Student: The target is an NADP-dependent oxidoreductase domain-containing protein: MTRVNLDDIQSFYALSNARQIPLLGLGVSQIPLGQPTEDAVLWALQACSHPLCPRCLATLLPPSRAGYRLIDCAASYGNEVSVGNAIRKSGIPREQIFVTTKLQDSDQGYESAIEACELSLEKLGLDYIDLYLIHSPNPGPEKRNLSWKALEKMVGLGKVKSIAYCPLSRGHQLEHPVLGKIAAKYSKSPAQVLIRWSLQKGYIVIPKSAQKERIELNADVFDFDLADGDMSTLDSLDEGLHFTLVRQLSEDLD

The starting nanobody, numbered sequentially, is: DVQLVESGGGVVQPGGSLRLSCVASGYTFSLDIMGWYRQAPGKEREKVAHIQYNGDTIYADSAKGRFTISRDESKNTVYLQMNSLRPEDTAAYYCRAINSASNSAYWGQGTLVTVSS

Co-folded model of the target and the binder:
């Protein structure tokens, strides 16, 4: 994978259709519908981003270090209504927020995928989704192919900007002793080191948290650079260390 | 089995008011969004207004300032108060309900609103 610019939280990967996806986003898996999801997304979105949002200059409480612009949700998480609420309450222009959601397994198929996509838009209260993913391959290749054709139609209608298959999710193992030593070297947490490592490998990283302090700490990963030796050490541990990855398929529209 | 029954439609003169009701019945554990769509003759069905579990509302531009959606949980009812009605508001109005946990959505049968002199 090609190394990308990692100057700040607004660093992005350019998709084949010239649209930009932020490298770091907030995942909302397993956060309950309602205030918990609304709060998490608002805390992630609301940052001191003076050049991007005049209202943030006028109305912000003490500065936040978060400032995420990628929100990763899914129909199967059951909380899309709350994600949409937070986006509207943020006051950030819709085009500055990249929203991902996912077609769940039971909805795969041509007609069912169209209906599910429209239902996700209804729940989110949005006119379009930036990236719509087929969540898993489990229903099989026939249903997956029909789902893909349905999603291409939704792209043609302007209701979805990009489509892809969702890569397998991976978890963190934060307690490894070698990871702890590297974290101490940079005065960062193990989670911050894993996030930075994945960013330096060119991955899009979507840590999940419902806690304000953790959301902010997970974003505080753009002020250091892991040395090549530490990157190699972490690469050698890869089988025991996992992240959720999002992969782009190159047949997206431009 | 969720059922949505609309009422309150009728014929009204321009500038008049109507209040639509939609009663939900059947066992649902959560209807996270309830709302109204409308379909005028020869046109596609369009959103009018939605109300969420927390009371938050979303209005189409055509409804803002004239229509008010509200929910009475004690009666399992959602209302659409329509004021300053215009001939272009003439349509069949449909109740909509969504359960996010089961990813299920429901329609009512519709109630007719005619705005004419």
């Amino acid at each position: 994978m090609t190394r990308v610019n990692l100057d700040d939280i607004q660093s992005f990967y350019a998709l084949s259709n010239a649209r930009q996806i932020p490298l770091l986003g907030l995942g909302v898996s397993q956060i309950p519908l309602g205030q918990p999801t609304e709060d998490a997304v608002l805390w992630a979105l609301q940052a001191c981003s003076h050049p991007l949002c005049p209202r943030c200059l006028a109305t912000l409480l003490p500065p936040s270090r978060a400032g995420y612009r990628l929100i990763d949700c899914a129909a199967s998480y059951g909380n899309e209504v709350s994600v949409g609420n937070a986006i509207r309450k943020s006051g950030i222009p819709r085009e500055q927020i990249f929203v991902t959601t996912k077609l769940q397994d039971s909805d795969q198929g041509y007609e069912s995928a169209i209906e599910a996509c429209e239902l996700s838009l209804e729940k989110l209260g949005l006119d379009y989704i930036d990236l719509y993913l087929i969540h898993s391959p489990n229903p099989g290749p026939e249903k997956r192919n029909l789902s893909w054709k349905a999603l291409e139609k939704m792209v043609g209608l302007g209701k979805v900007k990009s489509i892809a298959y969702c890569p397998l999710s991976r978890g963190h193992q934060l307690e490894h002793p070698v990871l702890g030593k590297i974290a101490a070297k940079y005065s960062k947490s193990p989670a911050q080191v894993l996030i930075r490592w994945s960013l330096q490998k060119g991955y899009i990283v979507i840590p999940k948290s419902a806690q304000k302090e953790r959301i902010e700490l997970n974003a505080d990963v753009f002020d250091f650079d892991l040395a090549d030796g530490d990157m190699s050490t972490l690469d050698s541990l890869d089988e025991g260390l996992h992240f959720t990855l999002v992969r782009q398929l190159s047949e997206d529209l431009d | 089995d969720v059922q949505l029954v609309e009422s309150g439609g009728g014929v009204v003169q321009p500038g008049g008011s109507l209040r639509l009701s939609c009663v939900a019945s059947g066992y649902t554990f959560s209807l996270d969004i309830m709302g109204w769509y409308r379909q005028a003759p020869g046109k596609e069905r369009e959103k009018v207004a939605h109300i969420q579990y927390n009371g938050d509302t979303i209005y189409a531009d055509s409804a803002k300032g004239r229509f008010t959606i509200s929910r009475d949980e004690s009666k399992n009812t959602v209302y659409l108060q329509m004021n300053s009605l215009r001939p272009e508001d003439t349509a069949a109005y449909y109740c909509r309900a969504i359960n996010s946990a089961s990813n299920s959505a429901y329609w009512g049968q519709g109630t007719l609103v005619t705005v004419s002199s």

Tutor: All structures and binding outcomes here are computed predictions, not laboratory measurements.

Student: What happens to binding with I33->V + I58->V?

Tutor: It likely stays put, so we keep the starting design. In CDR1, V33 still packs against target V81 but loses target K123. In CDR2, position 58 only grazes target R88 either way.

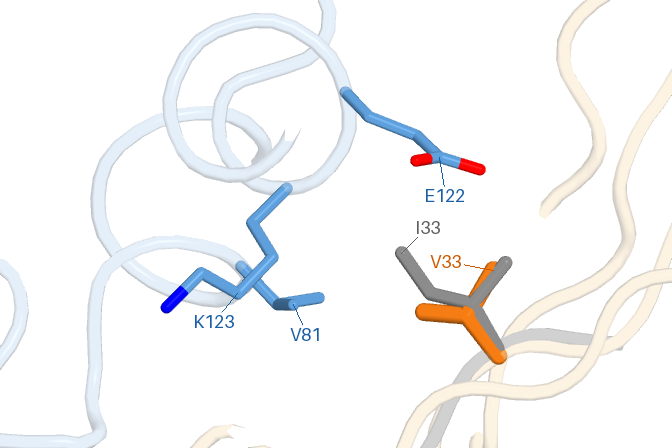
I33->V near target V81, E122 and K123, with the old side chain gray, the new one orange and the target blue. In every panel, a dashed line is a polar contact in that particular model; only those that persist from model to model count as bonds in the text.

Student: How does Y53->S + S100->T affect the favourability of binding?

Tutor: It is predicted to rise, making this the best design so far. CDR2's Y53 gives up packing on target L33 and G34 and a hydrogen bond to S82. In CDR3, T100 packs against target K123, which serine only brushed. The pose shifts: binder I33, Q52 and I98 lose some packing, while framework K47 gains a salt bridge to target D127. The new fit may outweigh those losses, though neither substitution is tested alone.

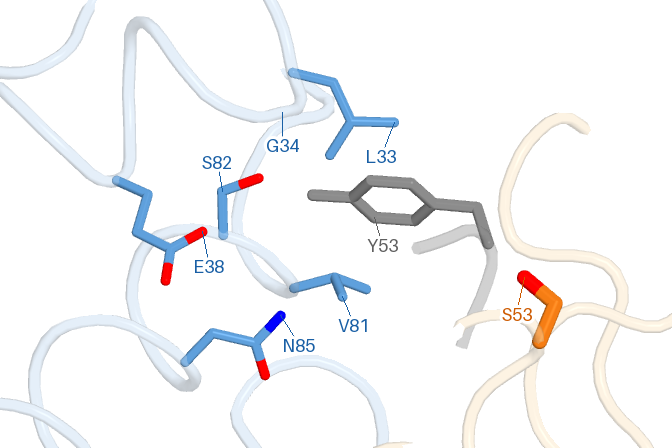
Y53->S near target L33, G34 and S82.

Student: Does I33->L + I98->P hurt or help?

Tutor: It hurts predicted binding badly, leaving no reliable pose. Binder I33 was making only light contact, but CDR3's I98 packed against target L119 and E122. Proline may remove that packing and distort the loop.

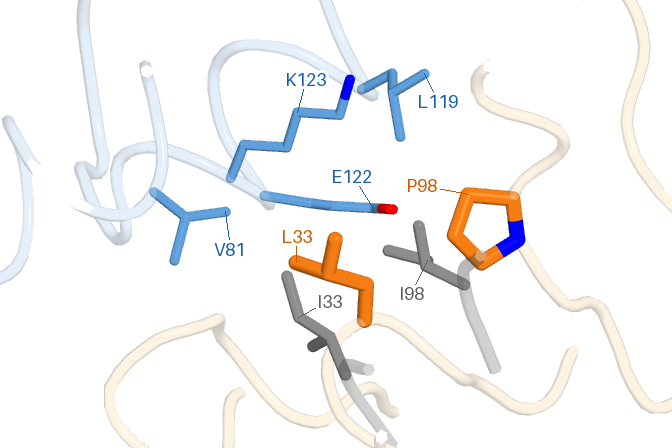
I33->L + I98->P near target V81, L119, E122 and K123.

Student: How would binding shift with I33->N + R96->N?

Tutor: It would likely weaken sharply, and the binder cannot be placed with confidence. R96, at the base of CDR3, formed a salt bridge with target E122, which a short, neutral asparagine cannot replace. Making position 33 polar may also contribute.

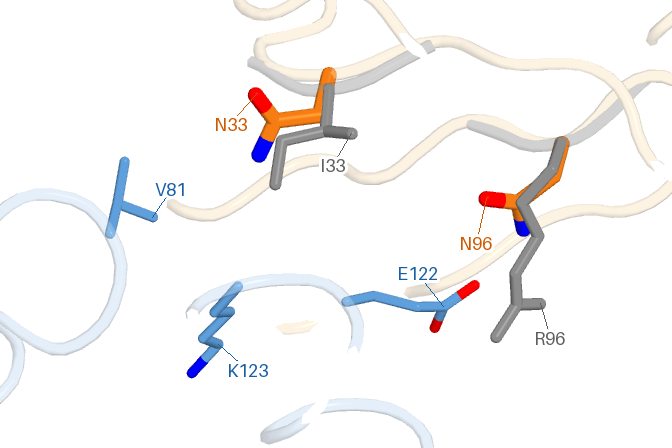
I33->N + R96->N laid onto the earlier pose, near target V81, E122 and K123.

Student: How would you categorise Q52->I + N54->S + R96->K + T100->N?

Tutor: As strongly affinity-reducing in the prediction, with no dependable pose. In CDR2, N54 only skimmed target N85, but Q52 hydrogen-bonded to it, which isoleucine's side chain cannot do. Binder K96 keeps the charge with less reach, and N100 lacks threonine's methyl for packing on target K123. Their effects cannot be separated.

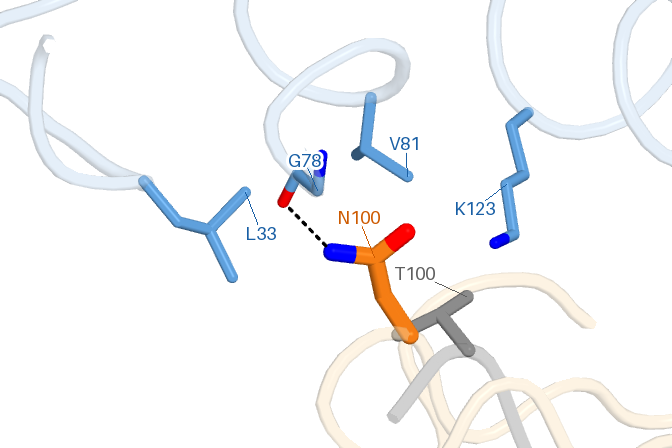
T100->N near target V81 and K123.

Student: Is binding lost with I33->L + I58->V + T100->F + N103->D?

Tutor: Yes, predicted binding declines. Binder L33 only grazes target E122, yet V58 adds target G125 and F100 adds target V81. In CDR3, D103 turns a hydrogen bond with target K123 into a salt bridge. These apparent gains don't explain the decline.

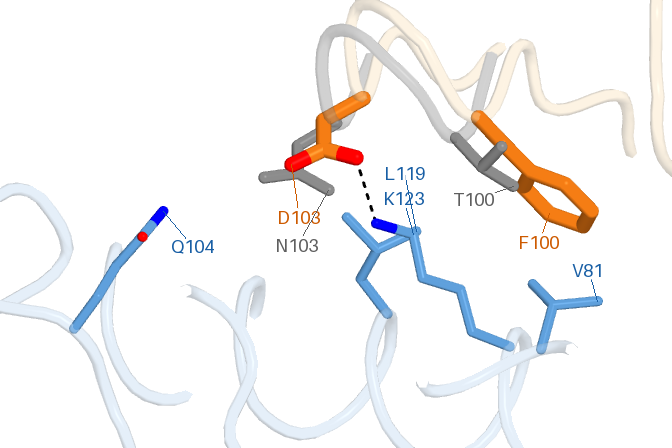
N103->D + T100->F near target V81, L119 and K123.

Student: What happens with I58->F + R96->K + T100->E + A105->S?

Tutor: Binding likely drops a long way. Binder K96 keeps the salt bridge to target E122, F58 adds target G125, and E100 reaches target L33, V81 and the E80 backbone. But CDR3's S105 loses alanine's light touch on target L119, and the binder's K47 salt bridge and Q52 hydrogen bond disappear. Those losses may outweigh the new contacts.

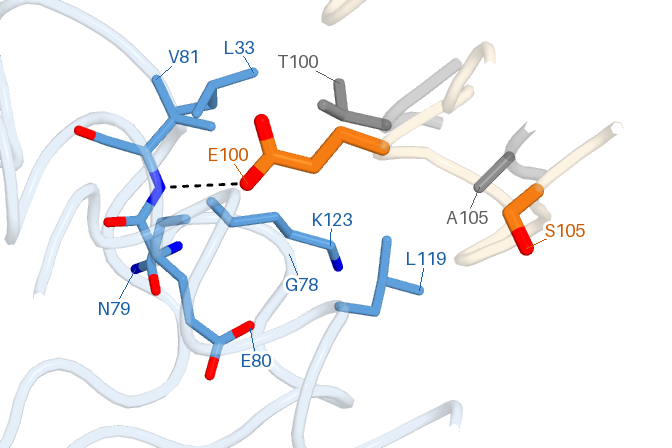
T100->E + A105->S near target L33, E80, V81, L119 and K123.

Student: How does H50->N + R96->N affect favourability?

Tutor: It is predicted to fall steeply, with no trustworthy pose. CDR2's H50 packed against target E122, the salt-bridge partner of binder R96. Losing both the ring and the charge probably loosens the hold on that glutamate.

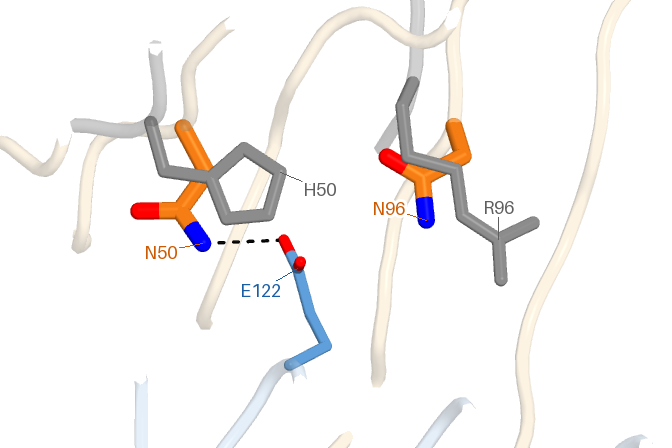
H50->N + R96->N near target E122.

Student: Does N103->K + A105->S hurt or help?

Tutor: It hurts greatly in the prediction, and no clear pose emerges. Binder N103 packed on target L119 and accepted a hydrogen bond from K123. A lysine there might repel K123 instead, while S105 makes a spot beside L119 more polar.

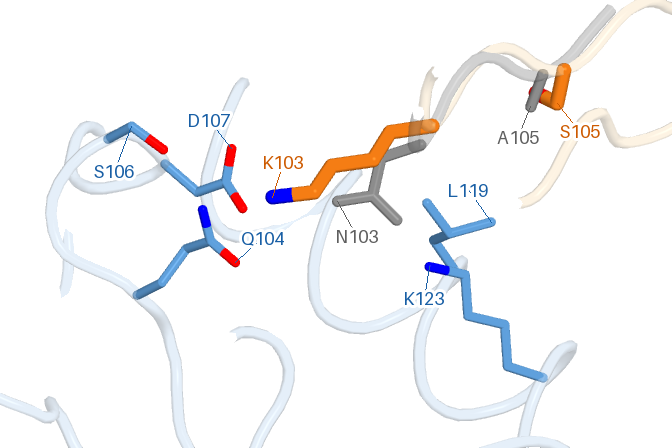
N103->K + A105->S near target L119 and K123.

Student: How would binding shift with D56->L + R96->L?

Tutor: It would probably weaken severely, leaving the pose uncertain. CDR2's D56 hardly met target N85, so the likelier cause is binder L96, which cannot pair with the charge of target E122.

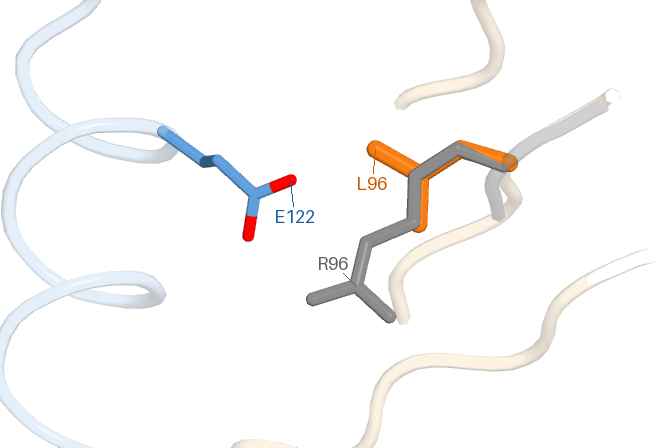
R96->L laid onto the earlier pose, near target E122.

Student: How would you categorise H50->Y + Q52->T + D56->Y + N103->I?

Tutor: As strongly affinity-reducing, by prediction. The binder adopts a different pose. Its CDR2 positions leave target E122 and N85 for S112, E111 and K143, while I103 leaves target L119 and K123 for a patch including I114, M154 and L157. The new contacts apparently fail to replace the old.

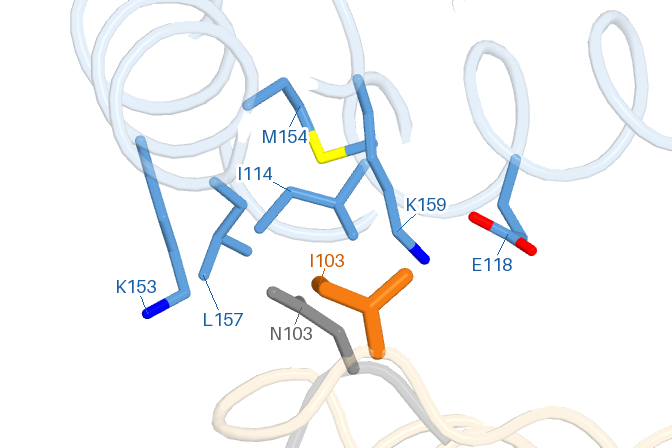
N103->I near target I114, M154 and L157, with the old binder laid onto the new pose.

Student: Is binding lost with N54->D + D56->E + S104->K + A105->R?

Tutor: No, it is predicted to strengthen, and this becomes the best design so far. The longer E56 forms a salt bridge with target R88. Binder R105 packs on target L119, which alanine only grazed, and hydrogen-bonds to the E115 backbone. D54 still just brushes target N85, CDR3's K104 makes no lasting contact, and Q52 loses its hydrogen bond. Extra reach at 56 and 105 plausibly explains the gain, though neither is isolated.

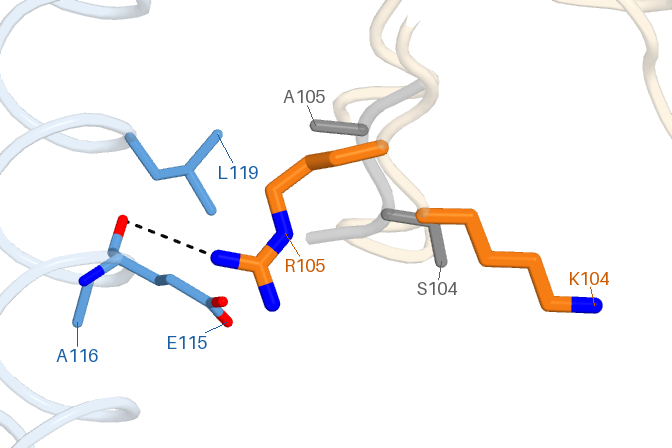
A105->R + S104->K near target E115, A116 and L119.

Student: What happens with F29->S + S102->T?

Tutor: Binding likely holds level, and the substitutions are not carried forward. Neither position, in CDR1 and CDR3 respectively, makes lasting contact with the target before or after.

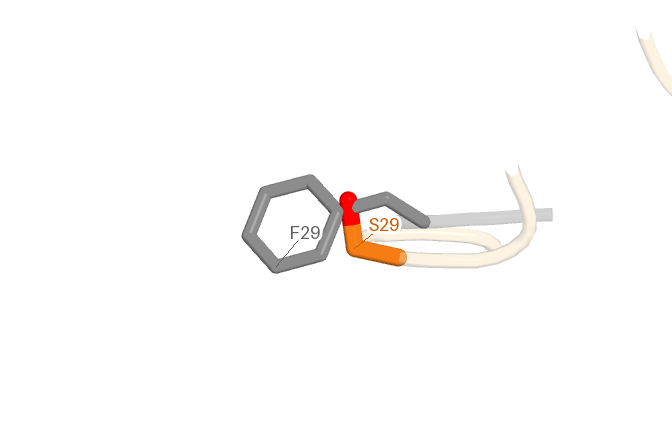
F29->S, with no target residue close enough to be drawn.

Student: How does I33->F + I98->T affect favourability?

Tutor: It is predicted to drop sharply. Binder F33 packs on target V81 and K123, and R105 gains a salt bridge to target E115. However, T98 trades packing on target L119 and E122 for a hydrogen bond to E122. Losing that nonpolar cover may be costly, or the ring at 33 may fit poorly.

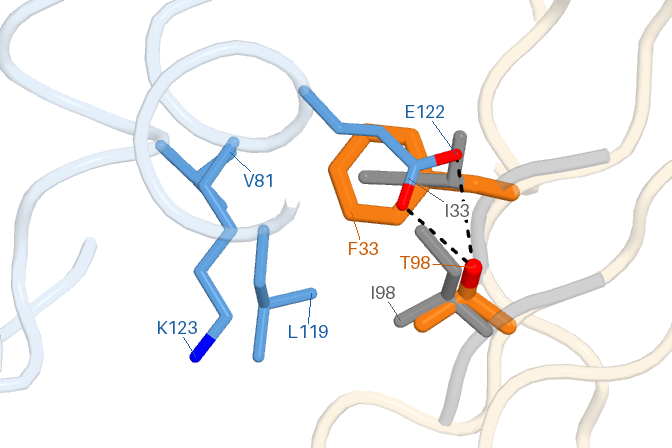
I33->F + I98->T near target V81, L119, E122 and K123.

Student: Does I58->Y + R105->W hurt or help?

Tutor: It hurts predicted binding severely, with no convincing pose. Binder I58 lay against target R88 and G125, and R105 against target L119 and the E115 backbone. Bulky, rigid rings may not suit one or both sites.

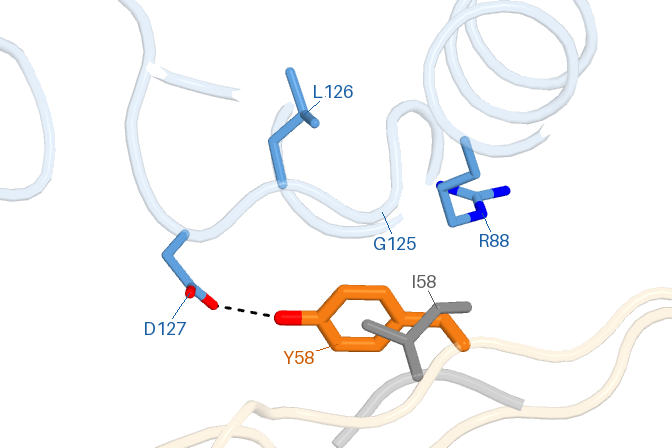
I58->Y near target R88, G125, L126 and D127.

Student: How would binding shift with Q52->R + I98->R + T100->A + N103->S?

Tutor: It would likely weaken greatly, again without a reliable pose. Binder Q52 lightly touched target R88 and K123, which arginine could repel. R98 puts a charge where isoleucine packed on target L119, and the smaller A100 and S103 may fall short of target K123.

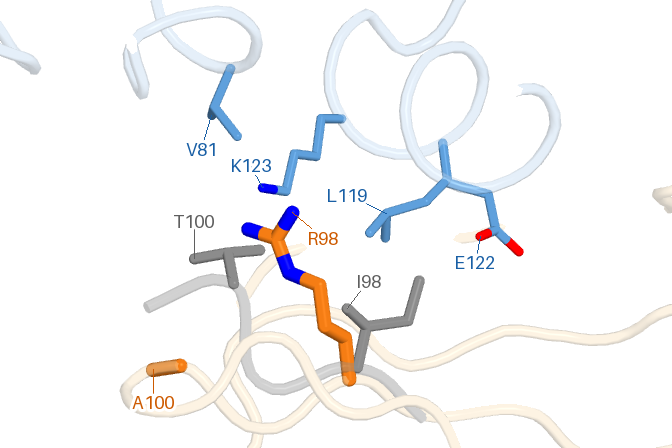
I98->R + T100->A laid onto the earlier pose, near target L119, E122 and K123.

Student: Which design is best overall?

Tutor: The one carrying Y53->S + N54->D + D56->E + S100->T + S104->K + A105->R. Its predicted binding is far better than the start's, with a moderately confident interface.

Its sequence is: DVQLVESGGGVVQPGGSLRLSCVASGYTFSLDIMGWYRQAPGKEREKVAHIQSDGETIYADSAKGRFTISRDESKNTVYLQMNSLRPEDTAAYYCRAINTASNKRYWGQGTLVTVSS

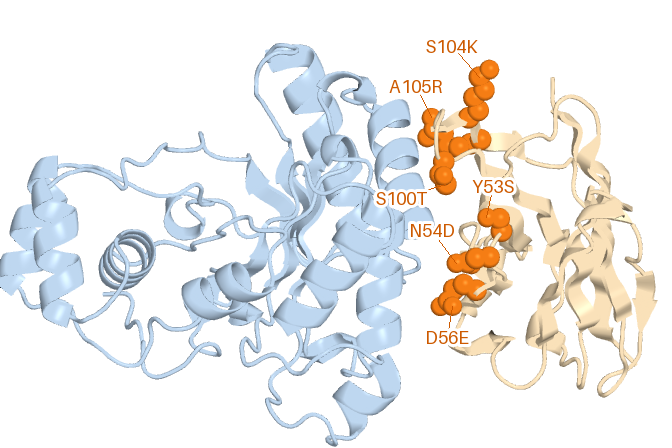
The final complex, with the target pale blue, the binder pale orange and side chains that differ from the start as orange spheres.

Student: What does this target want from a binder?

Tutor: The predictions favor a firm hold on the target helix bearing L119, E122 and K123. Around E122, the binder uses R96 for a salt bridge, framework Y37 for a hydrogen bond, and H50 for packing. They favor nonpolar I98 against L119, compact T100 and neutral, polar N103 at K123, and long R105 reaching the E115 backbone. Further out, binder E56 and K47 complement the charges of target R88 and D127, while binder I58 packs on target R88 and G125, and framework E44 on target L157.

The predictions disfavor designs that replace binder R96, I98 or N103, or put aromatic rings at 58 or 105. These substitutions always come with others, so individual blame remains an inference. Extra contacts alone are no guarantee of better predicted binding.